# Reshaping a minibinder against UPF0125 protein HC809_12565

The target was the gammaproteobacterial UPF0125 protein HC809_12565: MSAIHIEVVFAKPERQWVVELELAAGATVNDALRAVAQREGFRELDLNAKTVGVWGRVIEDRMHVLADEDRVEIYRELTTDPMTARRERAAANQRRR

The starting design was an 87-residue minibinder: QPPKVDENNIDSLIDYHEYLIELFEDLKEEVDEETQEKVQAAIEQAEEDLEIVLEMIEKGLGTEKEIRIALQILIFQYQILFEKLSQ

Backbone model:
């Protein structure tokens, strides 16, 4: 049985979660996301709502077939609403104090 | 011109993040006033994100790999946002 080795990452500037997976050849982005859904750092995320990429390329079809050594990247939402951005920055600064 | 990125070099990743901020500054001049506010918010967010990573490096928090991943993901996220705001 052929296997591929991939990473799934979710990162904030201050904290990163990285999971290494061994999946069957032919595994998809969706398979990788399913495999990490209950892991620390990932179970709190609504993975269905997140933008996902592979090595910086956004993957719109989660049935995309992964290659060995691919990194599946889950991107946090960056807000374009100035008021929401201010609230999020203010909250982040408060926690760092 | 974009700096060349050595994806394994933290300083190179920091330089590229700063270059992306410069691209957002240039974009502000090409878009309408409503979009300018969104671009300015992106710049401030990008500057704060980088400050957090630099603070992590200064405090010795995170491994070299974790810092590289953080910077790489930031770069990708802001590239995506730049394309969205450029449309």
């Amino acid at each position: 049985m052929s296997a591929i080795h991939i990473e799934v990452v979710f990162a904030k500037p201050e904290r990163q979660w990285v999971v290494e997976l061994e999946l069957a050849a032919g595994a998809t982005v969706n398979d990788a996301l399913r495999a990490v859904a209950q892991r620390e750092g990932f179970r709190e995320l609504d993975l269905n709502a997140k933008t996902v990429g592979v090595w910086g390329r956004v993957i719109e079809d989660r049935m995309h077939v992964l290659a060995d050594e691919d990194r599946v990247e889950i991107y946090r939402e960056l807000t374009t609403d100035p008021m929401t951005a201010r609230r999020e920055r203010a909250a982040a600064n408060q926690r760092r104090r | 011109q974009p700096p060349k990125v050595d994806e394994n070099n933290i300083d190179s990743l920091i330089d590229y993040h700063e270059y992306l901020i410069e691209l957002f500054e240039d974009l502000k001049e090409e878009v309408d006033e409503e979009t300018q506010e969104k671009v300015q918010a992106a710049i401030e967010q990008a500057e704060e994100d980088l400050e957090i990573v630099l603070e992590m490096i200064e405090k010795g928090l995170g491994t070299e790999k974790e810092i590289r991943i953080a910077l790489q993901i930031l770069i990708f996220q802001y590239q995506i946002l730049f394309e969205k705001l450029s449309q």

All structures and binding effects here were computed, not measured.

## Round 1

The first replacements were Q45->E/I69->T/F76->R. Binder Q45 rested on target L78, I69 grazed the target's strands, and F76 covered target W55, G56, E73 and Y75.

In silico, affinity was on par with the starting design, which remained the running best. Binder R76 kept only target G56 and Y75, while T69 hydrogen-bonded to target R71, perhaps compensating.

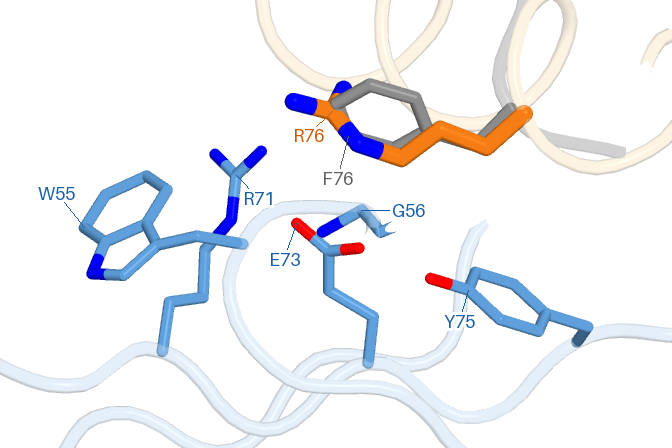
Binder F76->R (old side chain gray, new orange) beside target W55, G56 and Y75 (blue). Each close-up shows one of several predicted models, with close polar atoms joined by dashes; the discussion ignores those that don't recur across predictions.

## Round 2

I69->V/Q77->R/I80->V altered binder helix 3, where Q77 met target Y75 and L78, and I80 met target V58 and Y75.

The set was predicted to be highly detrimental to binding. No reliable pose emerged, so repulsion between the new arginine and target R76 is only a guess.

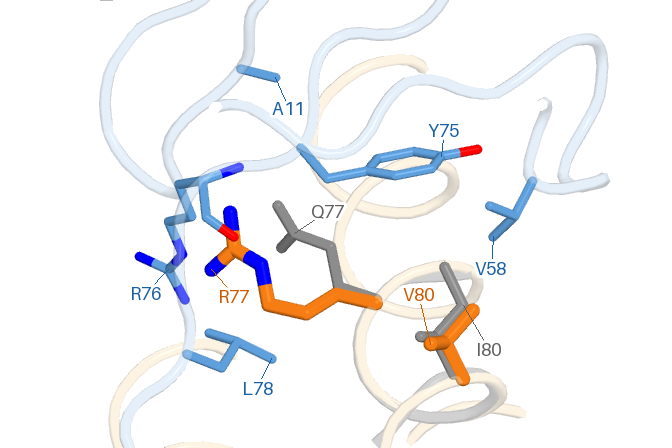
Q77->R/I80->V, overlaid on the earlier pose, with target V58, Y75 and R76.

## Round 3

Consider E48->D/E66->H/Q72->D/I73->W. Binder E48 paired with target R96, Q72 hydrogen-bonded to target R71, and I73 lay against target A11, E73 and Y75.

Predicted affinity was sharply lowered, and the complex could not be modelled confidently. Tryptophan may have been too bulky for isoleucine's place.

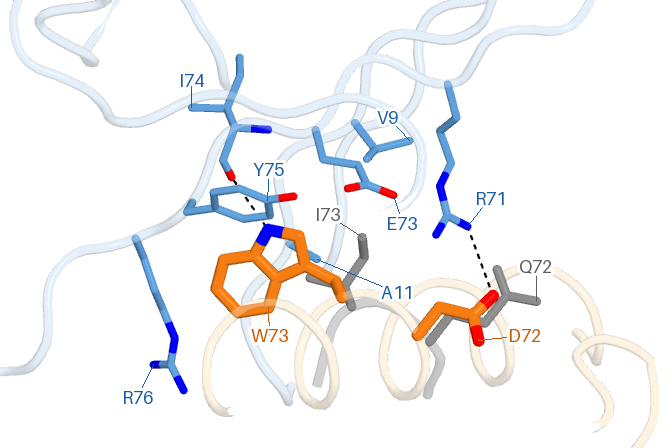
Q72->D/I73->W near target A11, R71, E73 and Y75.

## Round 4

E37->M/L74->V/F76->W enlarged the ring lying on target W55 and changed residues that skimmed target P82 and P13.

The variant showed poorer predicted binding. Binder M37 and V74 settled against those prolines, but W76 lost target W55 and E73, suggesting the larger ring fitted less well.

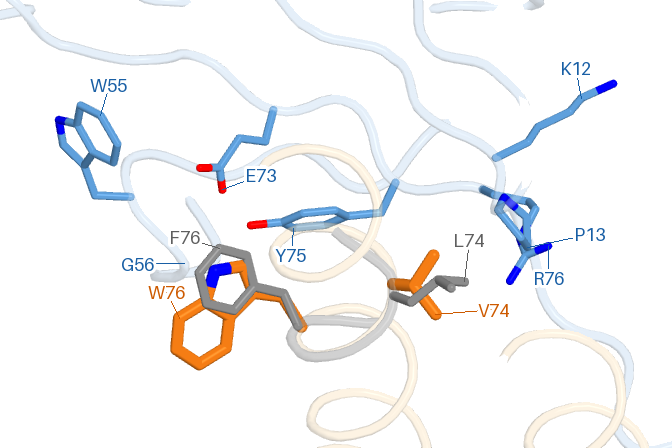
L74->V/F76->W with target P13, W55 and Y75.

## Round 5

In N9->D/I52->L/A70->L/F76->R, binder N9 lay outside the interface, I52 touched target P13 and E14, and A70 touched target Q16.

Computed affinity decreased against the running best. Binder L70 reached target A11 through P13, while helix 2 lost contacts with target P13 and E14, a possible cause.

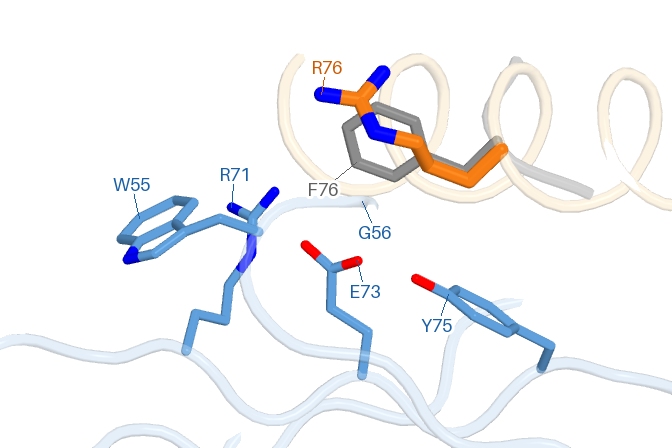
F76->R among target W55, G56, E73 and Y75.

## Round 6

Next came K38->E/V53->I/K65->R/F76->M. Binder K38 touched target T80, V53 touched target P13, and K65 formed salt bridges with target E7 and E20.

The modelled interface was plausibly more stable, and this became the running best. Binder M76 lay on target G56 and Y75, and R65 kept target E7. Binder L74 and Q77 gained packing on target P13 and R76, respectively. A snugger fit may explain the gain, though no replacement was isolated.

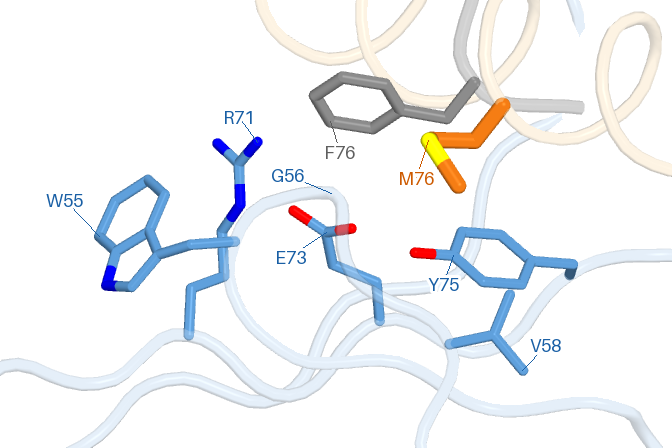
F76->M beside target G56, V58 and Y75.

## Round 7

Q45->E/I69->E/M76->N changed two lightly engaged binder residues and the methionine on target G56 and Y75.

In silico, affinity declined steeply, leaving no trustworthy pose. Making positions 69 and 76 polar together may have removed too much nonpolar surface.

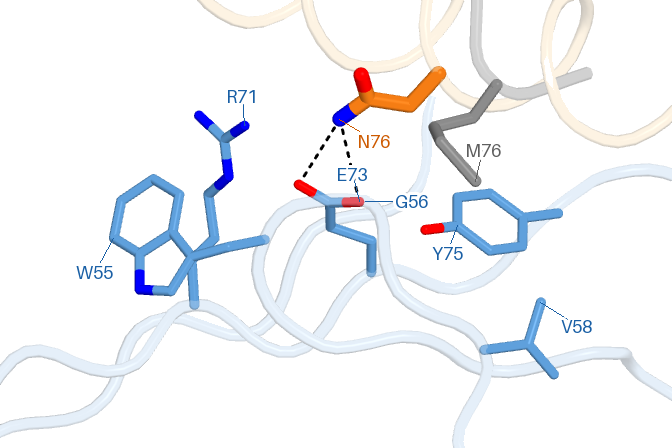
M76->N near target G56 and Y75.

## Round 8

Before E37->K/Q45->N/R65->K/A70->Y, binder R65 paired with target E7, and little A70 sat against target Q16.

The combination was predicted to harm binding severely. Binder Y70 pressed on target K12 and P13, while D49 and I52 lost target P13 and D49 lost its bridge to target R76. The tyrosine probably crowded helix 2 away.

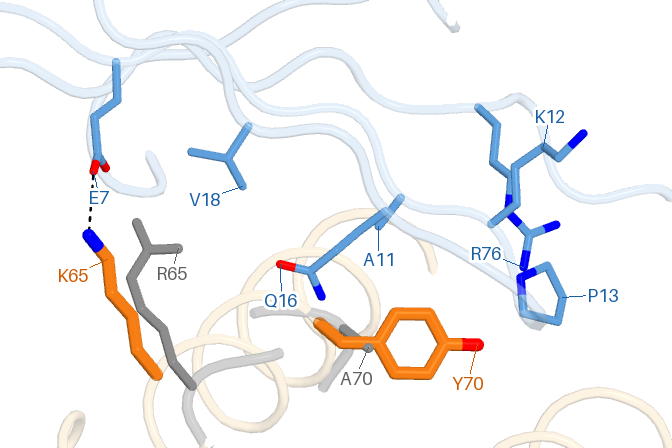
R65->K/A70->Y with target E7, K12, P13 and Q16.

## Round 9

Take A41->S/E55->Q/I73->V. Binder A41 touched target P82, E55 paired with target R96, and I73 spanned target V9, A11, E73 and Y75.

Predicted affinity was neither raised nor lowered, so the running best stood. Binder V73 still reached target A11 and Y75, apparently enough, and the lost salt bridge seemed dispensable.

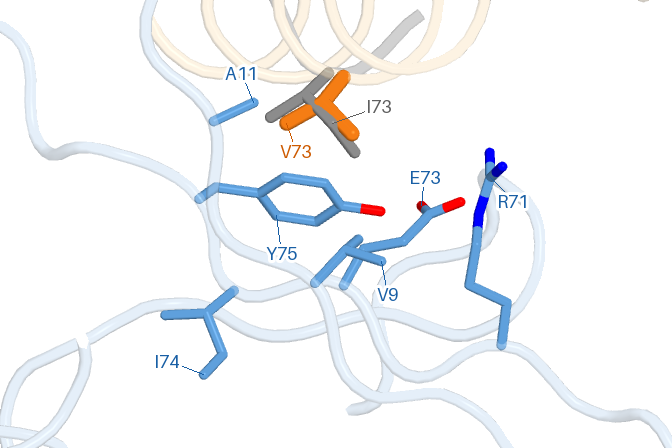
I73->V against target V9, A11 and Y75.

## Round 10

Before Q45->F/E55->P/Q72->N/L74->V, these binder residues respectively brushed target R89, bridged to R96, hydrogen-bonded to R71 and rested on P13.

The variant showed much poorer computed binding. Binder F45 found target T79 and A85, but the shorter N72 lost its hydrogen bond, and proline may have distorted helix 2.

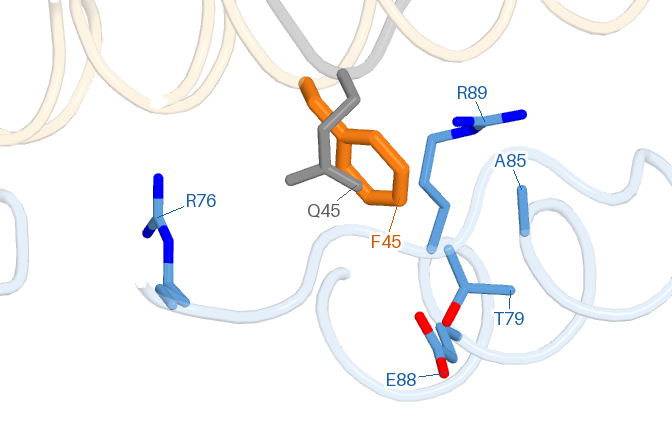
Q45->F near target T79, A85 and R89.

## Round 11

E48->K/E66->M/L74->P/L81->I involved binder E48 on target R89, L74 on target P13, and L81 on target L78 and T80.

Expected affinity decreased greatly. Binder K48 and P74 made no lasting contact, and although I81 kept target L78, binder Q77 and Y78 lost it. Proline, lacking a backbone hydrogen-bond donor, likely disrupted helix 3.

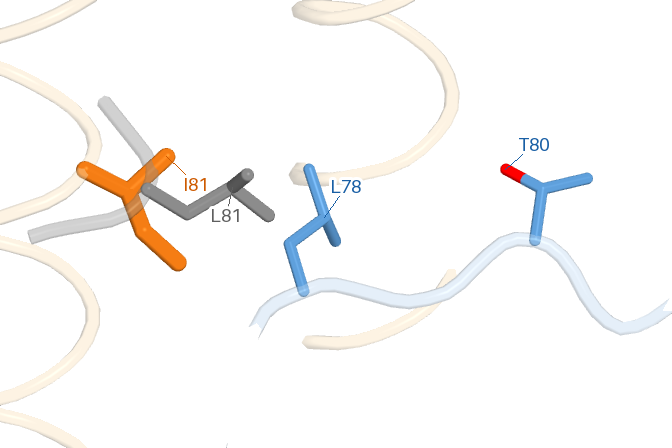
L81->I beside target L78 and T80.

## Round 12

Q72->Y/L74->Y/M76->V replaced side chains contacting target R71, P13, G56 and Y75.

The modelled interface was plausibly far less stable. The tyrosines hydrogen-bonded to the target backbone at W55 and K12, but binder helix 2 lost packing on target P13 and E14. Their bulk may have wedged it away.

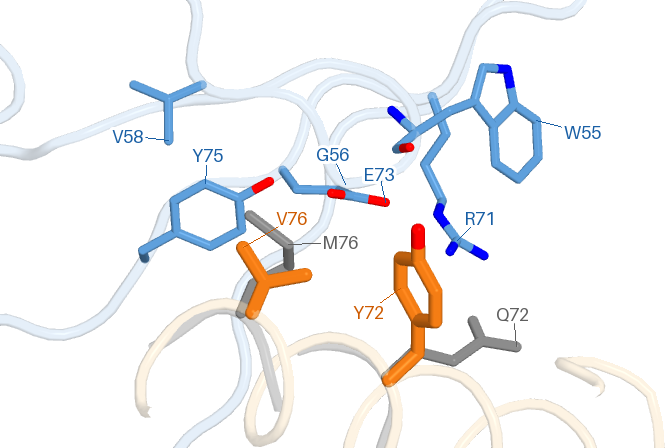
Q72->Y/M76->V with target W55, G56, E73 and Y75.

## Round 13

E48->M/D49->E/I52->T/Q77->A included binder I52, on target P13 and E14, and Q77, which touched target Y75, R76 and L78 and hydrogen-bonded to the R76 backbone.

In silico, affinity declined. Binder E49 preserved the salt bridge to target R76, but T52 kept only target P13 and A77 only target L78. Trimming those side chains probably contributed.

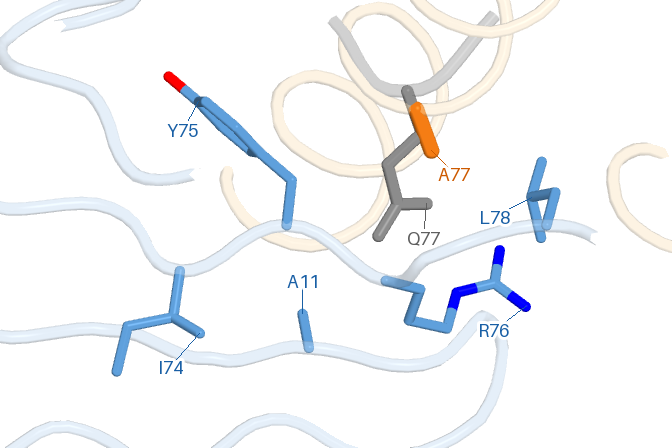
Q77->A near target Y75, R76 and L78.

## Round 14

I53->V/E55->S/R65->E/A70->N changed the binder's partners for target P13, R96, E7 and Q16, respectively.

The set was predicted to be roughly neutral for binding and was not kept. The bridges to target R96 and E7 vanished, but binder N70 hydrogen-bonded to target Q16 and the backbone of K12 and P13, possibly offsetting them.

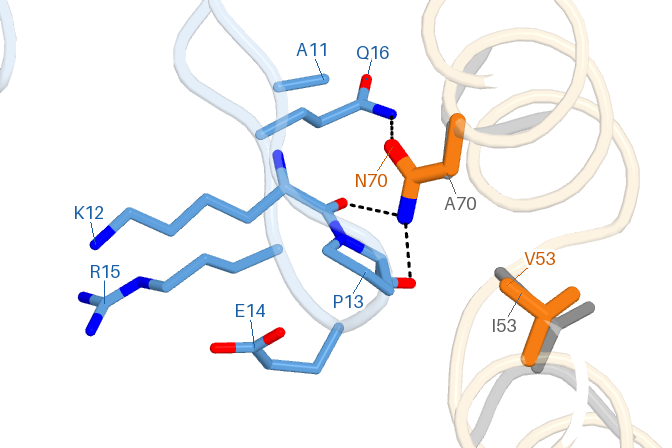
I53->V/A70->N with target K12, P13 and Q16.

## Round 15

Consider I52->V/E66->N/I80->H. Binder I52 lay on target P13 and E14, E66 grazed target Q16, and I80 covered target V58 and Y75.

Predicted affinity was lowered. Binder V52 kept its partners, whereas H80 lost target Y75. The more polar histidine may have suited this hydrophobic patch poorly.

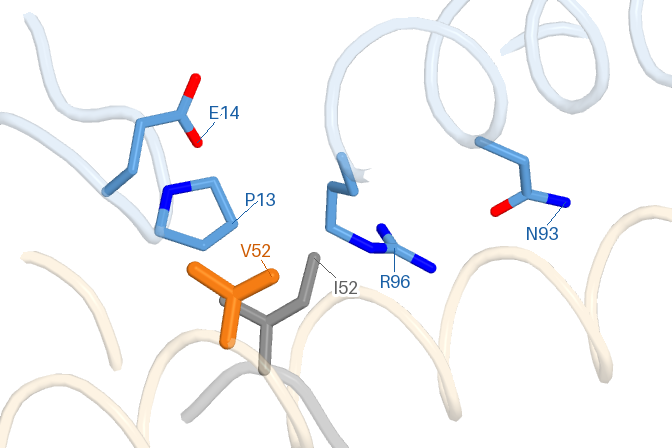
I52->V beside target P13 and E14.

## Round 16

Before E44->R/E66->D/L74->M, binder E44 bridged to target R89 and L74 leaned on target P13.

Computed affinity was about maintained, leaving the running best unchanged. Binder M74 kept the proline contact while R44 engaged nothing, suggesting that bridge mattered little.

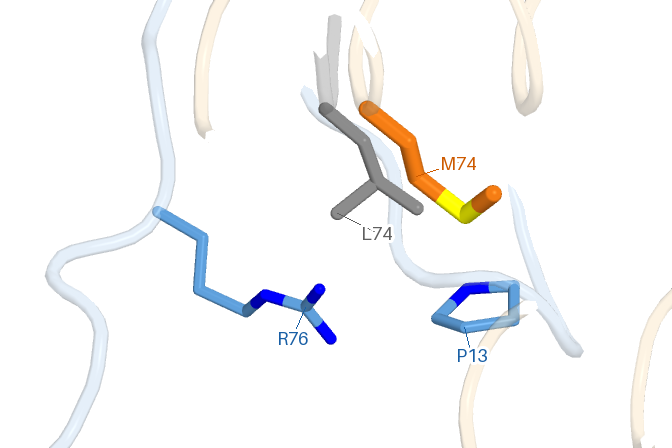
L74->M near target P13 and R76.

## Round 17

In E38->K/E66->G/Q77->E, binder E38 touched target T80, E66 skimmed target Q16, and Q77 nestled among target Y75, R76 and L78.

The predicted interface was plausibly more stable, making this the running best. Binder E77 kept glutamine's packing and backbone hydrogen bond and added a salt bridge to target R76. With K38 disengaged and G66 hardly touching, that charge pairing is the likeliest explanation, though it was not tested alone.

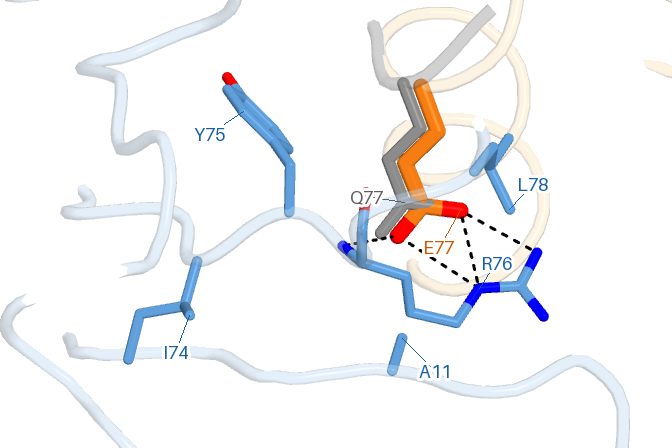
Q77->E among target Y75, R76 and L78.

## Round 18

E34->K/D49->N/R65->D/A70->V involved binder D49 and R65, salt-bridged to target R76 and E7, and A70, on target Q16.

In silico, affinity fell far below the running best. The binder shifted: D65 now paired with target R76, V70 met target E73, and N49 lost contact. Relocating the negative charge may have favored a poorer placement.

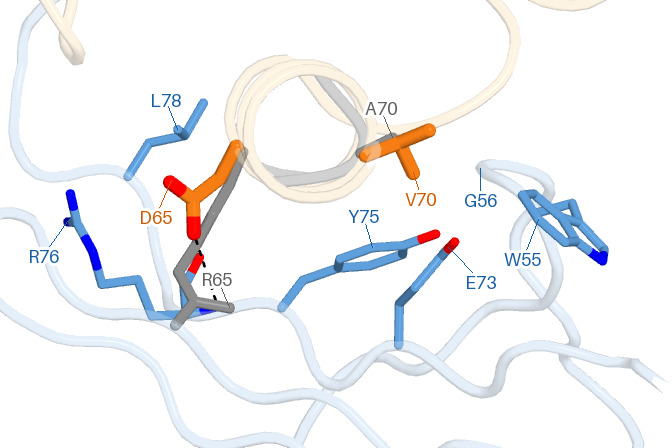
R65->D/A70->V near target E73 and R76, with the old binder overlaid on the new pose.

## What this target wants

The best design overall came from round 17 and differed from the start by V53->I/K65->R/E66->G/F76->M/Q77->E: QPPKVDENNIDSLIDYHEYLIELFEDLKEEVDEETQEKVQAAIEQAEEDLEIILEMIEKGLGTERGIRIALQILIMEYQILFEKLSQ

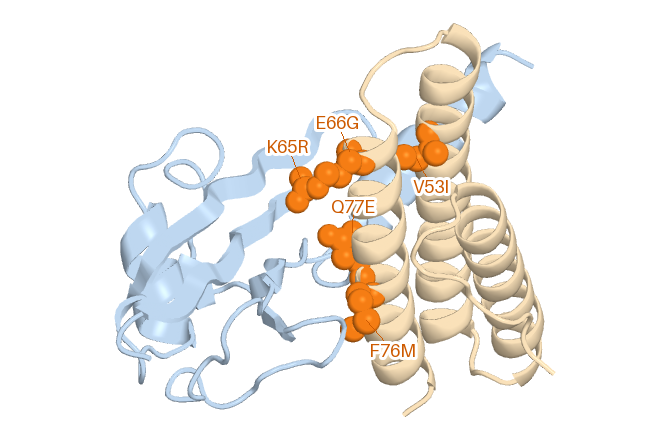
The final complex, target pale blue and binder pale orange, with side chains changed from the start as orange spheres.

The predictions favor acidic residues at binder positions 49 and 77, both pairing with target R76. They also favor medium-sized hydrophobic side chains: 52, 53 and 74 around target P13; 73, 76 and 80 around target Y75; and 81, alongside binder Y78, on target L78. Position 70 seems best kept small, and glutamine at 72 reaches target R71. Salt bridges from binder 44, 55 and 65 appear more negotiable.

Because replacements came in groups, individual preferences remain inferences. Still, the predictions argue against helix prolines, large aromatics at 70 and 72 through 74, arginine at 77, and anything that pries helix 2 off target P13 and E14.